# Designing a minibinder against a C2 domain-containing protein

The target was a C2 domain-containing protein from Euteleostomi.

Target sequence: MNTIVIFGLEAVSQHLRYRIVLFLVLNHSPHFFLLDTYVKLTLLNSMGQEMSKCKTSICHGQPNPTYKETFVFQVALFQLSDVTLILSVYNKRSMKRKEMIGWISLGLNSSGEEELTHWTQMKESKGQQVCRWHSLLES

Starting binder: QPPHFLDGMTPEMLLSIFESGKEFLRKRYGEEKAKEMIKTLAEIFADLFKDLDEYDAMRKALGLQ

Predicted starting complex, target first:
């Protein structure tokens, strides 16, 4: 089973913030109605240190979870080539346990061609939102 | 304050995203498996318009009845 995500990226003004609008489209798996999923977004600097972290709400028992949420990260325009954004999807098994379903990274340490292309297009789009489809890597 | 989910998105942009999603699914999973996934995707996208006057037009544009 493969997990597919769609989200938008946008770089706005010289004190750049970027907005992530997240849909999560998962494969038709009979197990997904049993899952409670959320997305974690982690921003790293060029040294691999965490600059920021955000989490979506938890989507309970949906076969194809969606997250209609926007996140803003404070990143200067000249720093966009030096940061890495990690998008990770988790299933919350209990109050104390979670399982990573899959992940991707964008920016400096992009996990694949689709991820690198998305980041590059965001940087070149002059503040227009760029939306692209991605396949998550399994943990 | 974060912008709204649909702020700055037009129906044309959403349809363009949907069309690229169809191609993505066909390329990754093949046409047969993608058919069912595309139906599911169309319903998800249509739900974004369910409370708007454009709903029936969007369902038609997405290939739904």
């Amino acid at each position: 089973m493969n997990t597919i995500v769609i989200f938008g990226l946008e770089a706005v003004s010289q004190h750049l913030r970027y907005r992530i609008v997240l849909f999560l489209v998962l494969n038709h798996s009979p197990h997904f109605f049993l899952l409670d999923t959320y997305v974690k977004l982690t921003l790293l600097n060029s040294m691999g240190q965490e600059m920021s972290k955000c989490k979506t709400s938890i989507c309970h028992g949906q076969p194809n979870p969606t997250y209609k949420e926007t996140f803003v990260f404070q990143v200067a325009l000249f720093q966009l080539s030096d940061v890495t954004l990690i998008l990770s999807v988790y299933n919350k098994r209990s109050m104390k346990r979670k399982e990573m379903i899959g992940w991707i990274s964008l920016g400096l340490n992009s996990s694949g061609e689709e991820e690198l292309t998305h980041w590059t297009q965001m940087k070149e789009s002059k503040g227009q939102q760029v939306c692209r489809w991605h396949s998550l890597l399994e943990s | 304050q974060p912008p709204h989910f649909l702020d700055g998105m037009t129906p044309e942009m959403l349809l363009s995203i949907f069309e690229s999603g169809k191609e993505f699914l066909r390329k990754r999973y093949g046409e047969e498996k993608a058919k069912e996934m595309i139906k599911t995707l169309a319903e998800i996208f249509a739900d974004l318009f369910k409370d708007l006057d454009e709903y029936d037009a969007m369902r038609k544009a997405l290939g739904l009845q």

Every structure and binding outcome here is a computed prediction, not a measurement.

## Round 1: Position 17

The first mutation, I to F at position 17 in the binder's first helix, was predicted to improve binding. The isoleucine had rested against target I6, C131 and W133, with a backbone hydrogen bond to W133. Phenylalanine kept all of this and also reached target R132, while binder M9 and I44 picked up contacts elsewhere. A broad ring probably covered this largely nonpolar patch better than a branched side chain. This design became the template, the best so far and the base for further mutations.

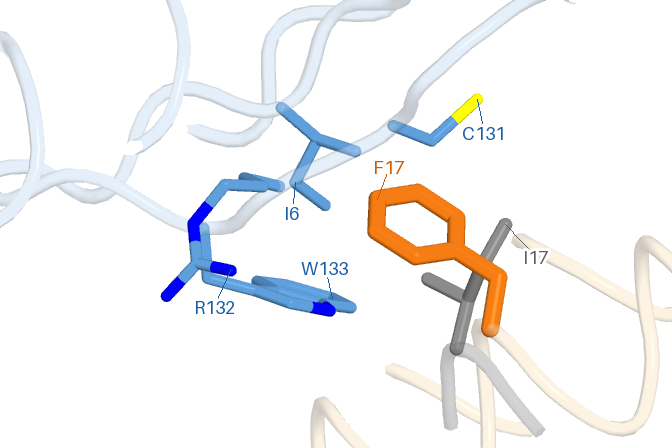
I to F at position 17, with the old side chain in gray, the new one in orange and target I6, C131, R132 and W133 in blue. In every panel, a dashed line is a polar contact in that particular model; the text counts only contacts that most of the models share.

## Round 2: Positions 17, 33 and 45

With F to V at position 17, K to V at position 33 and F to M at position 45, predicted affinity was lower than the template's. The small V17 held on to target I6 and W133 but lost C131 and R132. In the binder's second helix, M45 gave up the old ring's contacts with target F23 and W133, and V33 lost a marginal one with target N27. Thinner hydrophobic packing seemed the likely cause, though no single mutation could be blamed.

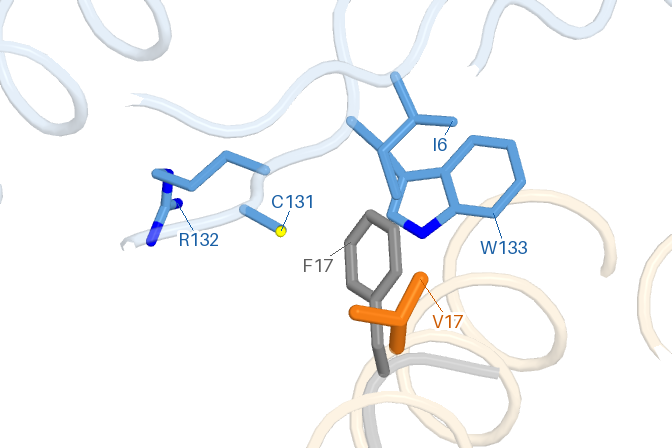
F to V at position 17, beside target I6, C131, R132 and W133.

## Round 3: Positions 3, 17 and 45

Combining P to A at position 3, F to S at position 17 and F to Y at position 45 was expected to hurt badly. In the binder's N-terminal loop, A3 lost proline's backbone hydrogen bond to target T70. Binder S17 retained only its backbone bond to target W133, Y45 merely grazed target I6 and W133, and binder S20 stopped bonding to that tryptophan. Polar replacements may have suited this greasy surface poorly.

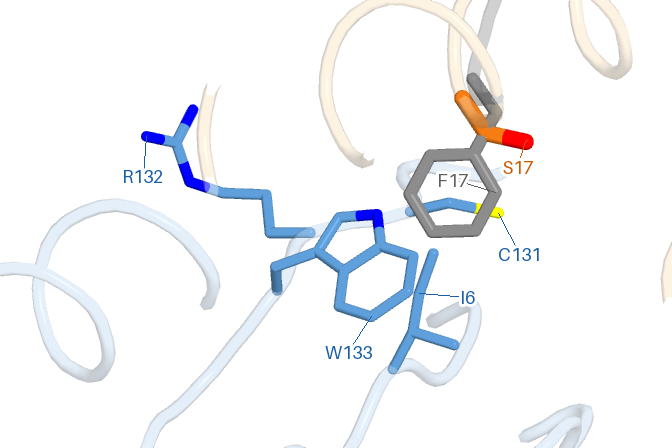
F to S at position 17, with target I6, C131, R132 and W133.

## Round 4: Position 13

On its own, M to R at position 13 in the first helix was predicted to impair binding. Methionine had made no lasting contact, and arginine only brushed target Q129. Elsewhere, binder F5 left target K68, binder D7 lost its backbone hydrogen bond to target R19, and binder M9 came away from Q129. These loop losses apparently outweighed new packing by binder F5, L41 and I44.

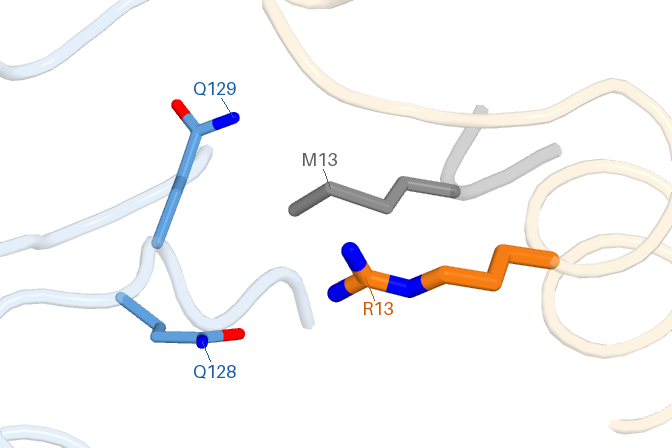
M to R at position 13, near target Q128 and Q129.

## Round 5: Position 5

Predicted affinity was far lower after F to D at position 5. This loop phenylalanine had lain against target V21 and K68, which aspartate hardly reached, and the salt bridge from binder D47 to K68 also disappeared. An acid beside a lysine can look attractive, but much of lysine's side chain is hydrocarbon. Together with the valine, it probably offered a better surface for a ring than for a short, charged group.

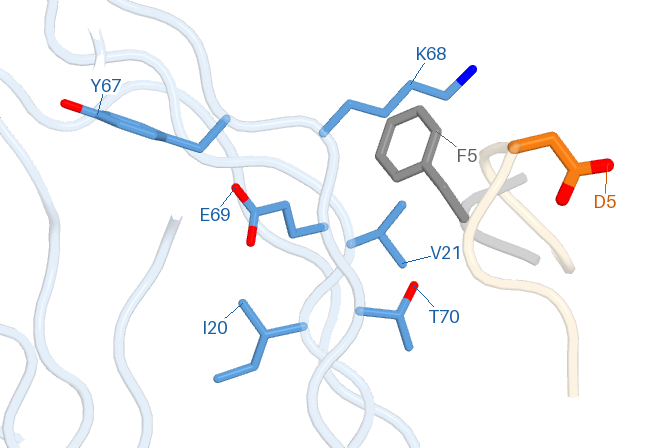
F to D at position 5, among target residues including V21, K68 and T70.

## Round 6: Position 9

Further along the loop, M to N at position 9 was expected to hurt considerably. Methionine's packing against target Q129 and C131 gave way to a hydrogen bond with Q129, and binder F5 slipped off target V21. The new bond may have been poor compensation, since polar groups must give up bonds to water before they can pair with each other.

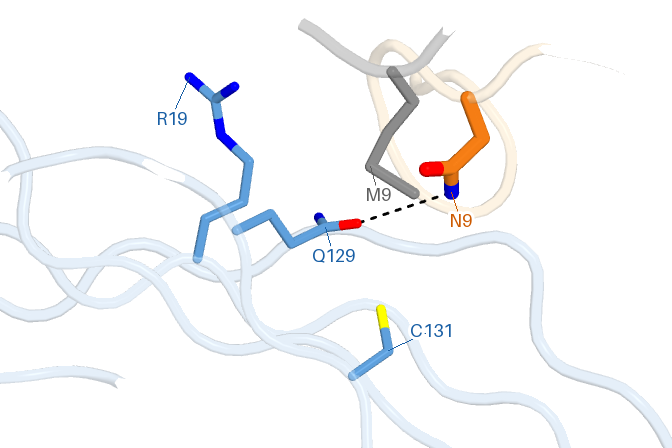
M to N at position 9, with target R19, Q129 and C131.

## Round 7: Position 25

Changing L to I at position 25 in the first helix left predicted affinity essentially unchanged. Leucine had leaned on target I4, whereas isoleucine, which branches closer to the backbone, only skimmed it. That contact seemed to contribute little. The template kept its leucine.

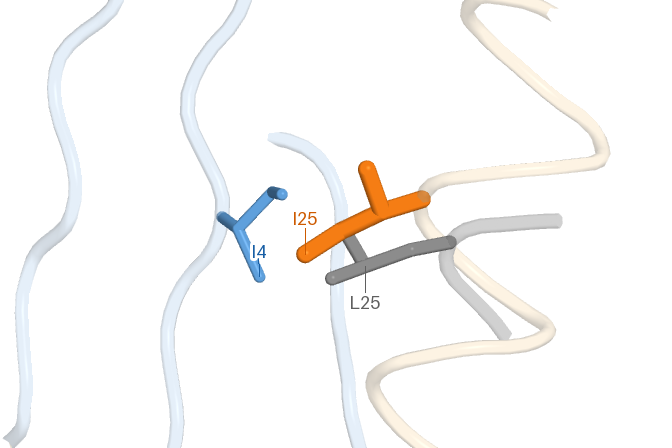
L to I at position 25, next to target I4.

## Round 8: Positions 4, 6 and 7

Together, H to G at position 4, L to Q at position 6 and D to N at position 7 were predicted to impair binding severely. In the template's loop, H4 and L6 had lightly touched target R19, and D7 had made a backbone hydrogen bond to it. The mutant could not be placed reliably on the target, so there were no new contacts to explain the result.

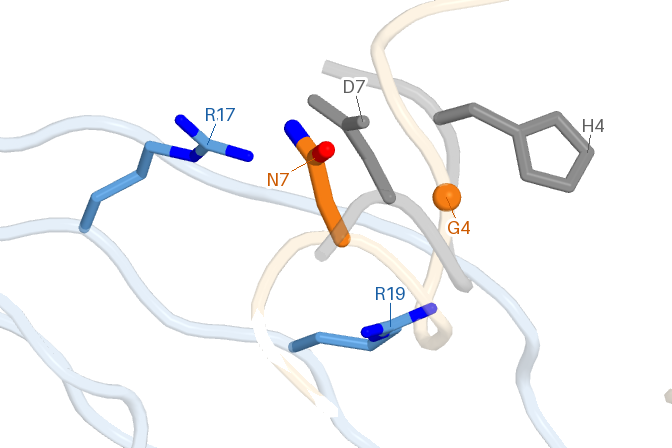
D to N at position 7 and H to G at position 4, near target R17 and R19.

## Round 9: Position 44

In the second helix, I to T at position 44 gave much lower predicted affinity. Isoleucine had sat against target F23, while the smaller, more polar threonine made only glancing contact with F23 and T66. The binder shifted: its L25 and I38 met target W133, its S20 and F45 lost their hold on that residue, and its D47 no longer paired with target K68. The isoleucine may have helped set how the helices were seated.

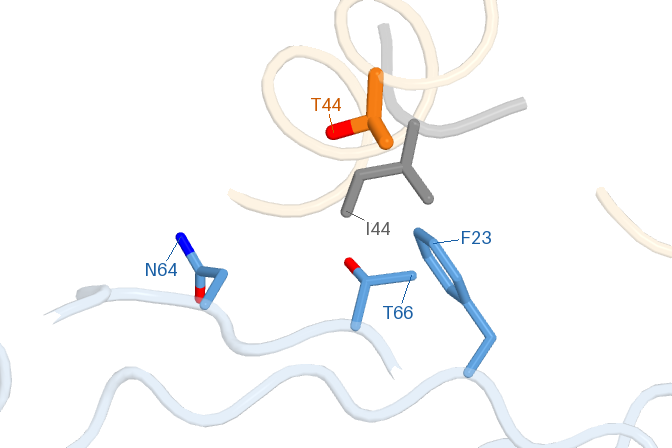
I to T at position 44, with target F23, N64 and T66.

## Round 10: Position 8

The loop mutation G to N at position 8 was expected to hurt a great deal. Glycine had scarcely touched target R19, and asparagine found no steady partner. Its neighbors rearranged, however: binder F5 moved from target K68 to Q129 and C131, binder D7 lost its backbone bond to R19, and binder M9 left Q129. Glycine allows backbone angles that most residues resist, and the loop may have relied on that freedom.

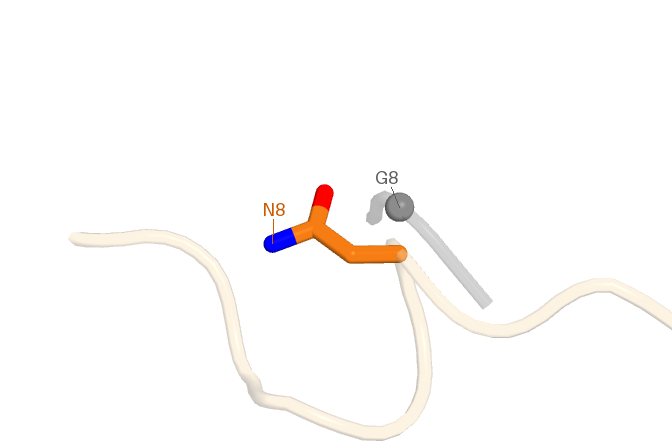
G to N at position 8, with the old binder laid onto the new pose.

## Round 11: Positions 13, 47 and 58

This round joined M to R at position 13, D to E at position 47 and M to R at position 58, and predicted affinity was higher. Unlike the methionine before it, R13 hydrogen-bonded to the backbone of target Q129. In the second helix, E47 preserved the salt bridge with target K68, while position 58 made no steady contact before or after. Binder D51 also paired with K68 and binder T40 met target N64, although binder M9 and F45 lost some packing.

R13 alone had been unfavorable in round 4, so its effect may have depended on its companions, or they may have supplied the gain. All three mutations were carried into the new template alongside F17.

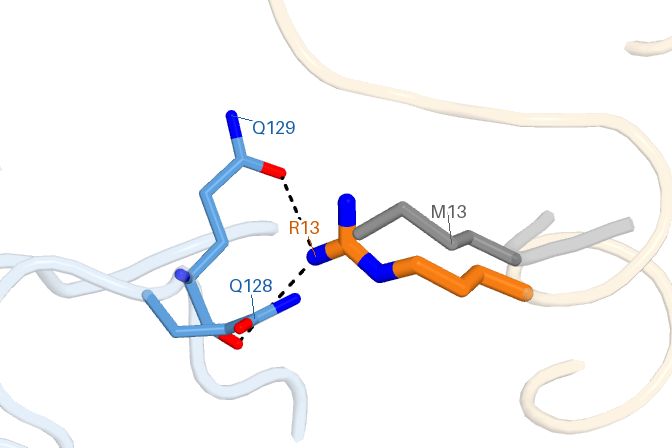
M to R at position 13, beside target Q128 and Q129.

## Round 12: Positions 3, 6 and 9

Against the new template, P to K at position 3, L to I at position 6 and M to V at position 9 were predicted to impair binding sharply. K3 lost the backbone bond to target T70 and brought a positive charge close to target R19, while binder P2 also left T70. Binder positions 6 and 9 had only faint contacts to lose. Charge repulsion and a less rigid loop were both plausible contributors.

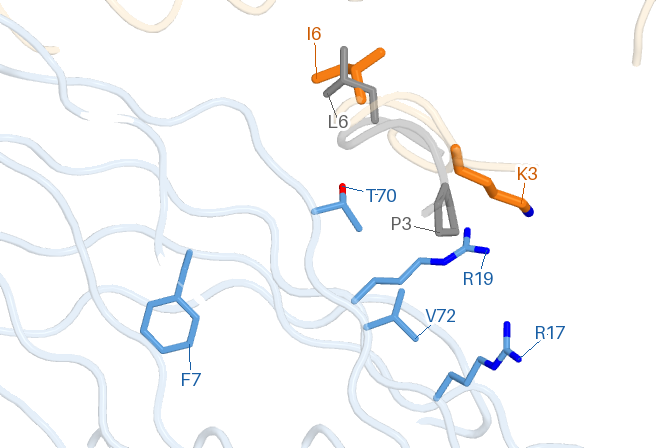
P to K at position 3 and L to I at position 6, near target residues including F7, R19 and T70.

## Round 13: Position 5

Swapping F to I at position 5 made predicted affinity far lower. Isoleucine still contacted target K68, but it traded target V21 for I20 and lost the backbone hydrogen bond to target T70. Taken with the aspartate in round 5, this suggested that hydrophobicity alone was insufficient, and that the site preferred the size and flat shape of phenylalanine.

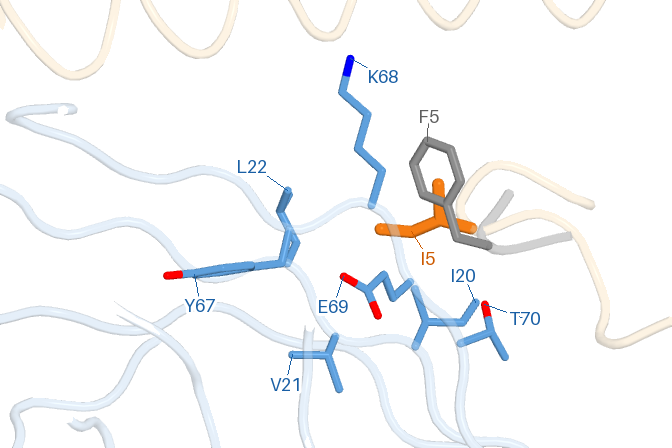
F to I at position 5, among target residues including I20, V21, K68 and T70.

## Round 14: Position 24

In the first helix, F to H at position 24 was expected to neither help nor hurt appreciably. Histidine maintained the packing against target W133, added contact with H134 and hydrogen-bonded to S135 on the same strand. Either ring seemed adequate here, and the cost of pulling histidine out of water may have offset its extra interactions. The template retained F24.

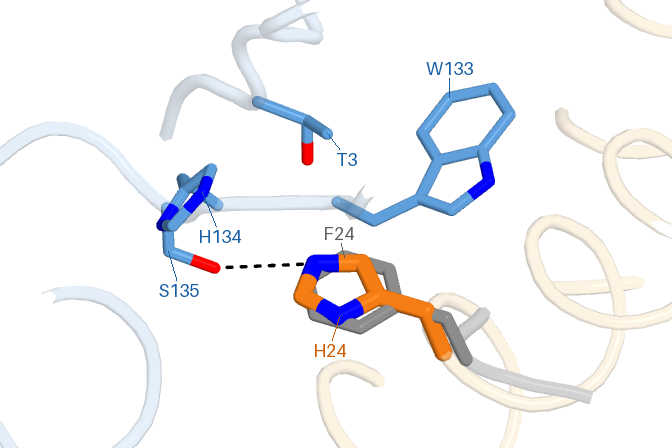
F to H at position 24, with target T3, W133, H134 and S135.

## Round 15: Positions 3, 8 and 40

The set of P to N at position 3, G to N at position 8 and T to N at position 40 was predicted to impair binding. The binder changed its seating, with N3 lying against target K68 instead of bonding to T70, and binder P2 losing T70 too. N8 had no stable contact, and N40 exchanged packing on target N64 for a faint touch of target N27. Replacing both proline and glycine may have reshaped the loop, but the individual effects could not be separated.

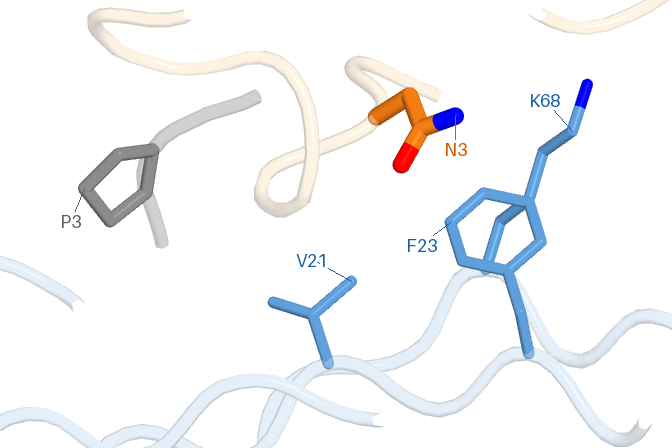
P to N at position 3, with the old binder laid onto the new pose beside target V21, F23 and K68.

## Round 16: Positions 5, 28 and 51

Predicted affinity was much lower with F to E at position 5, R to S at position 28 and D to Y at position 51. E5 still lay against target V21 and K68, but its backbone bond switched from target T70 to Q129. In the first helix, S28 lost arginine's hydrogen bond to target S135, and in the second, Y51 forfeited the salt bridge with K68. The penalty may have been shared across these sites.

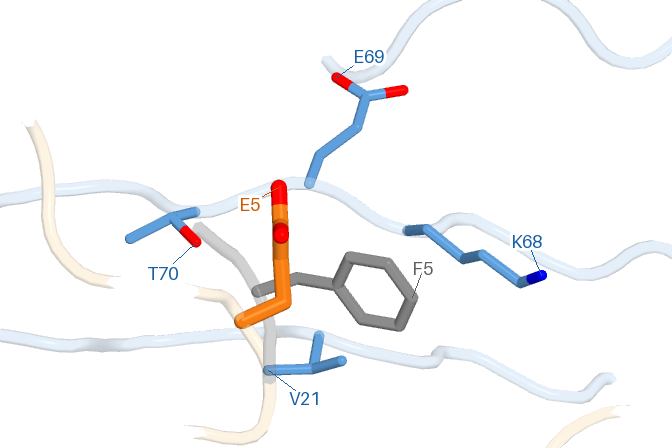
F to E at position 5, with target V21, K68, E69 and T70.

## Round 17: Positions 3, 8 and 17

Introducing P to D at position 3, G to Y at position 8 and F to L at position 17 was expected to hurt substantially. D3 kept the backbone bond to target T70 and formed a salt bridge with target R19, but binder D7 lost its own bridge to that arginine. Y8, like glycine, only grazed R19. L17 touched target I6 and C131 and kept its backbone bond, yet lacked the ring's packing against target V5, F7, R132 and W133. Binder E47 also parted from target K68. The new charge pair apparently could not cover these losses.

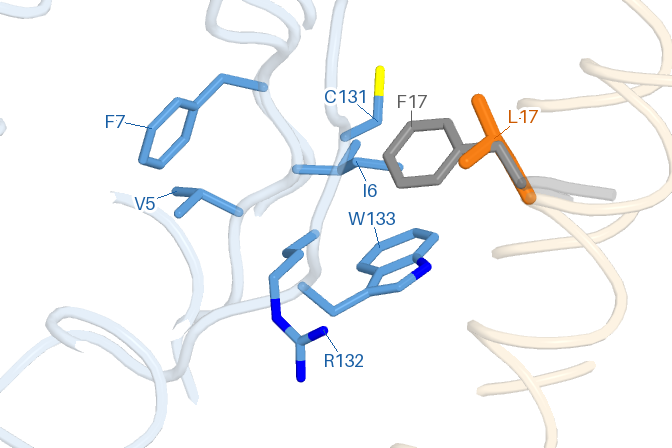
F to L at position 17, surrounded by target V5, I6, F7, C131, R132 and W133.

## The final design

The best design was the template from round 11, with far higher predicted affinity than the starting binder and a confidently modeled interface. It carried M to R at position 13, I to F at position 17, D to E at position 47 and M to R at position 58.

Final binder: QPPHFLDGMTPERLLSFFESGKEFLRKRYGEEKAKEMIKTLAEIFAELFKDLDEYDARRKALGLQ

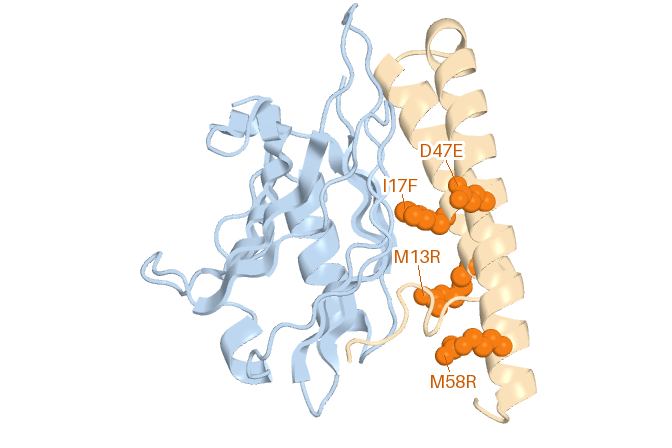
The whole final complex, with the target in pale blue, the binder in pale orange and the side chains that differ from the start as orange spheres.

## What this target wants from a binder

The predictions favored phenylalanine at binder position 17, spread over target V5, F7 and C131 through W133, and at binder position 5, against target V21 and K68. Binder F24, L41 and F45 added nonpolar contact around W133, and binder S20 hydrogen-bonded to it. Isoleucine was preferred over threonine at binder position 44, while histidine at 24 and isoleucine at 25 were tolerated.

Around this packing, the favored design placed acids opposite the target's positive charges: binder D7 by target R19, and binder E47 and D51 by target K68. Binder R13 and R28 supplied hydrogen bonds to target Q129 and S135, respectively, though none of these polar contacts was shown to help in isolation.

The predictions also favored preserving the binder's N-terminal loop, including P3, G8 and M9. They argued against non-aromatic residues at position 5 and, on the evidence of combined mutations, against smaller side chains at 17 or a positive charge near target R19. Above all, they disfavored giving up hydrophobic packing or loop shape for a new hydrogen bond or salt bridge.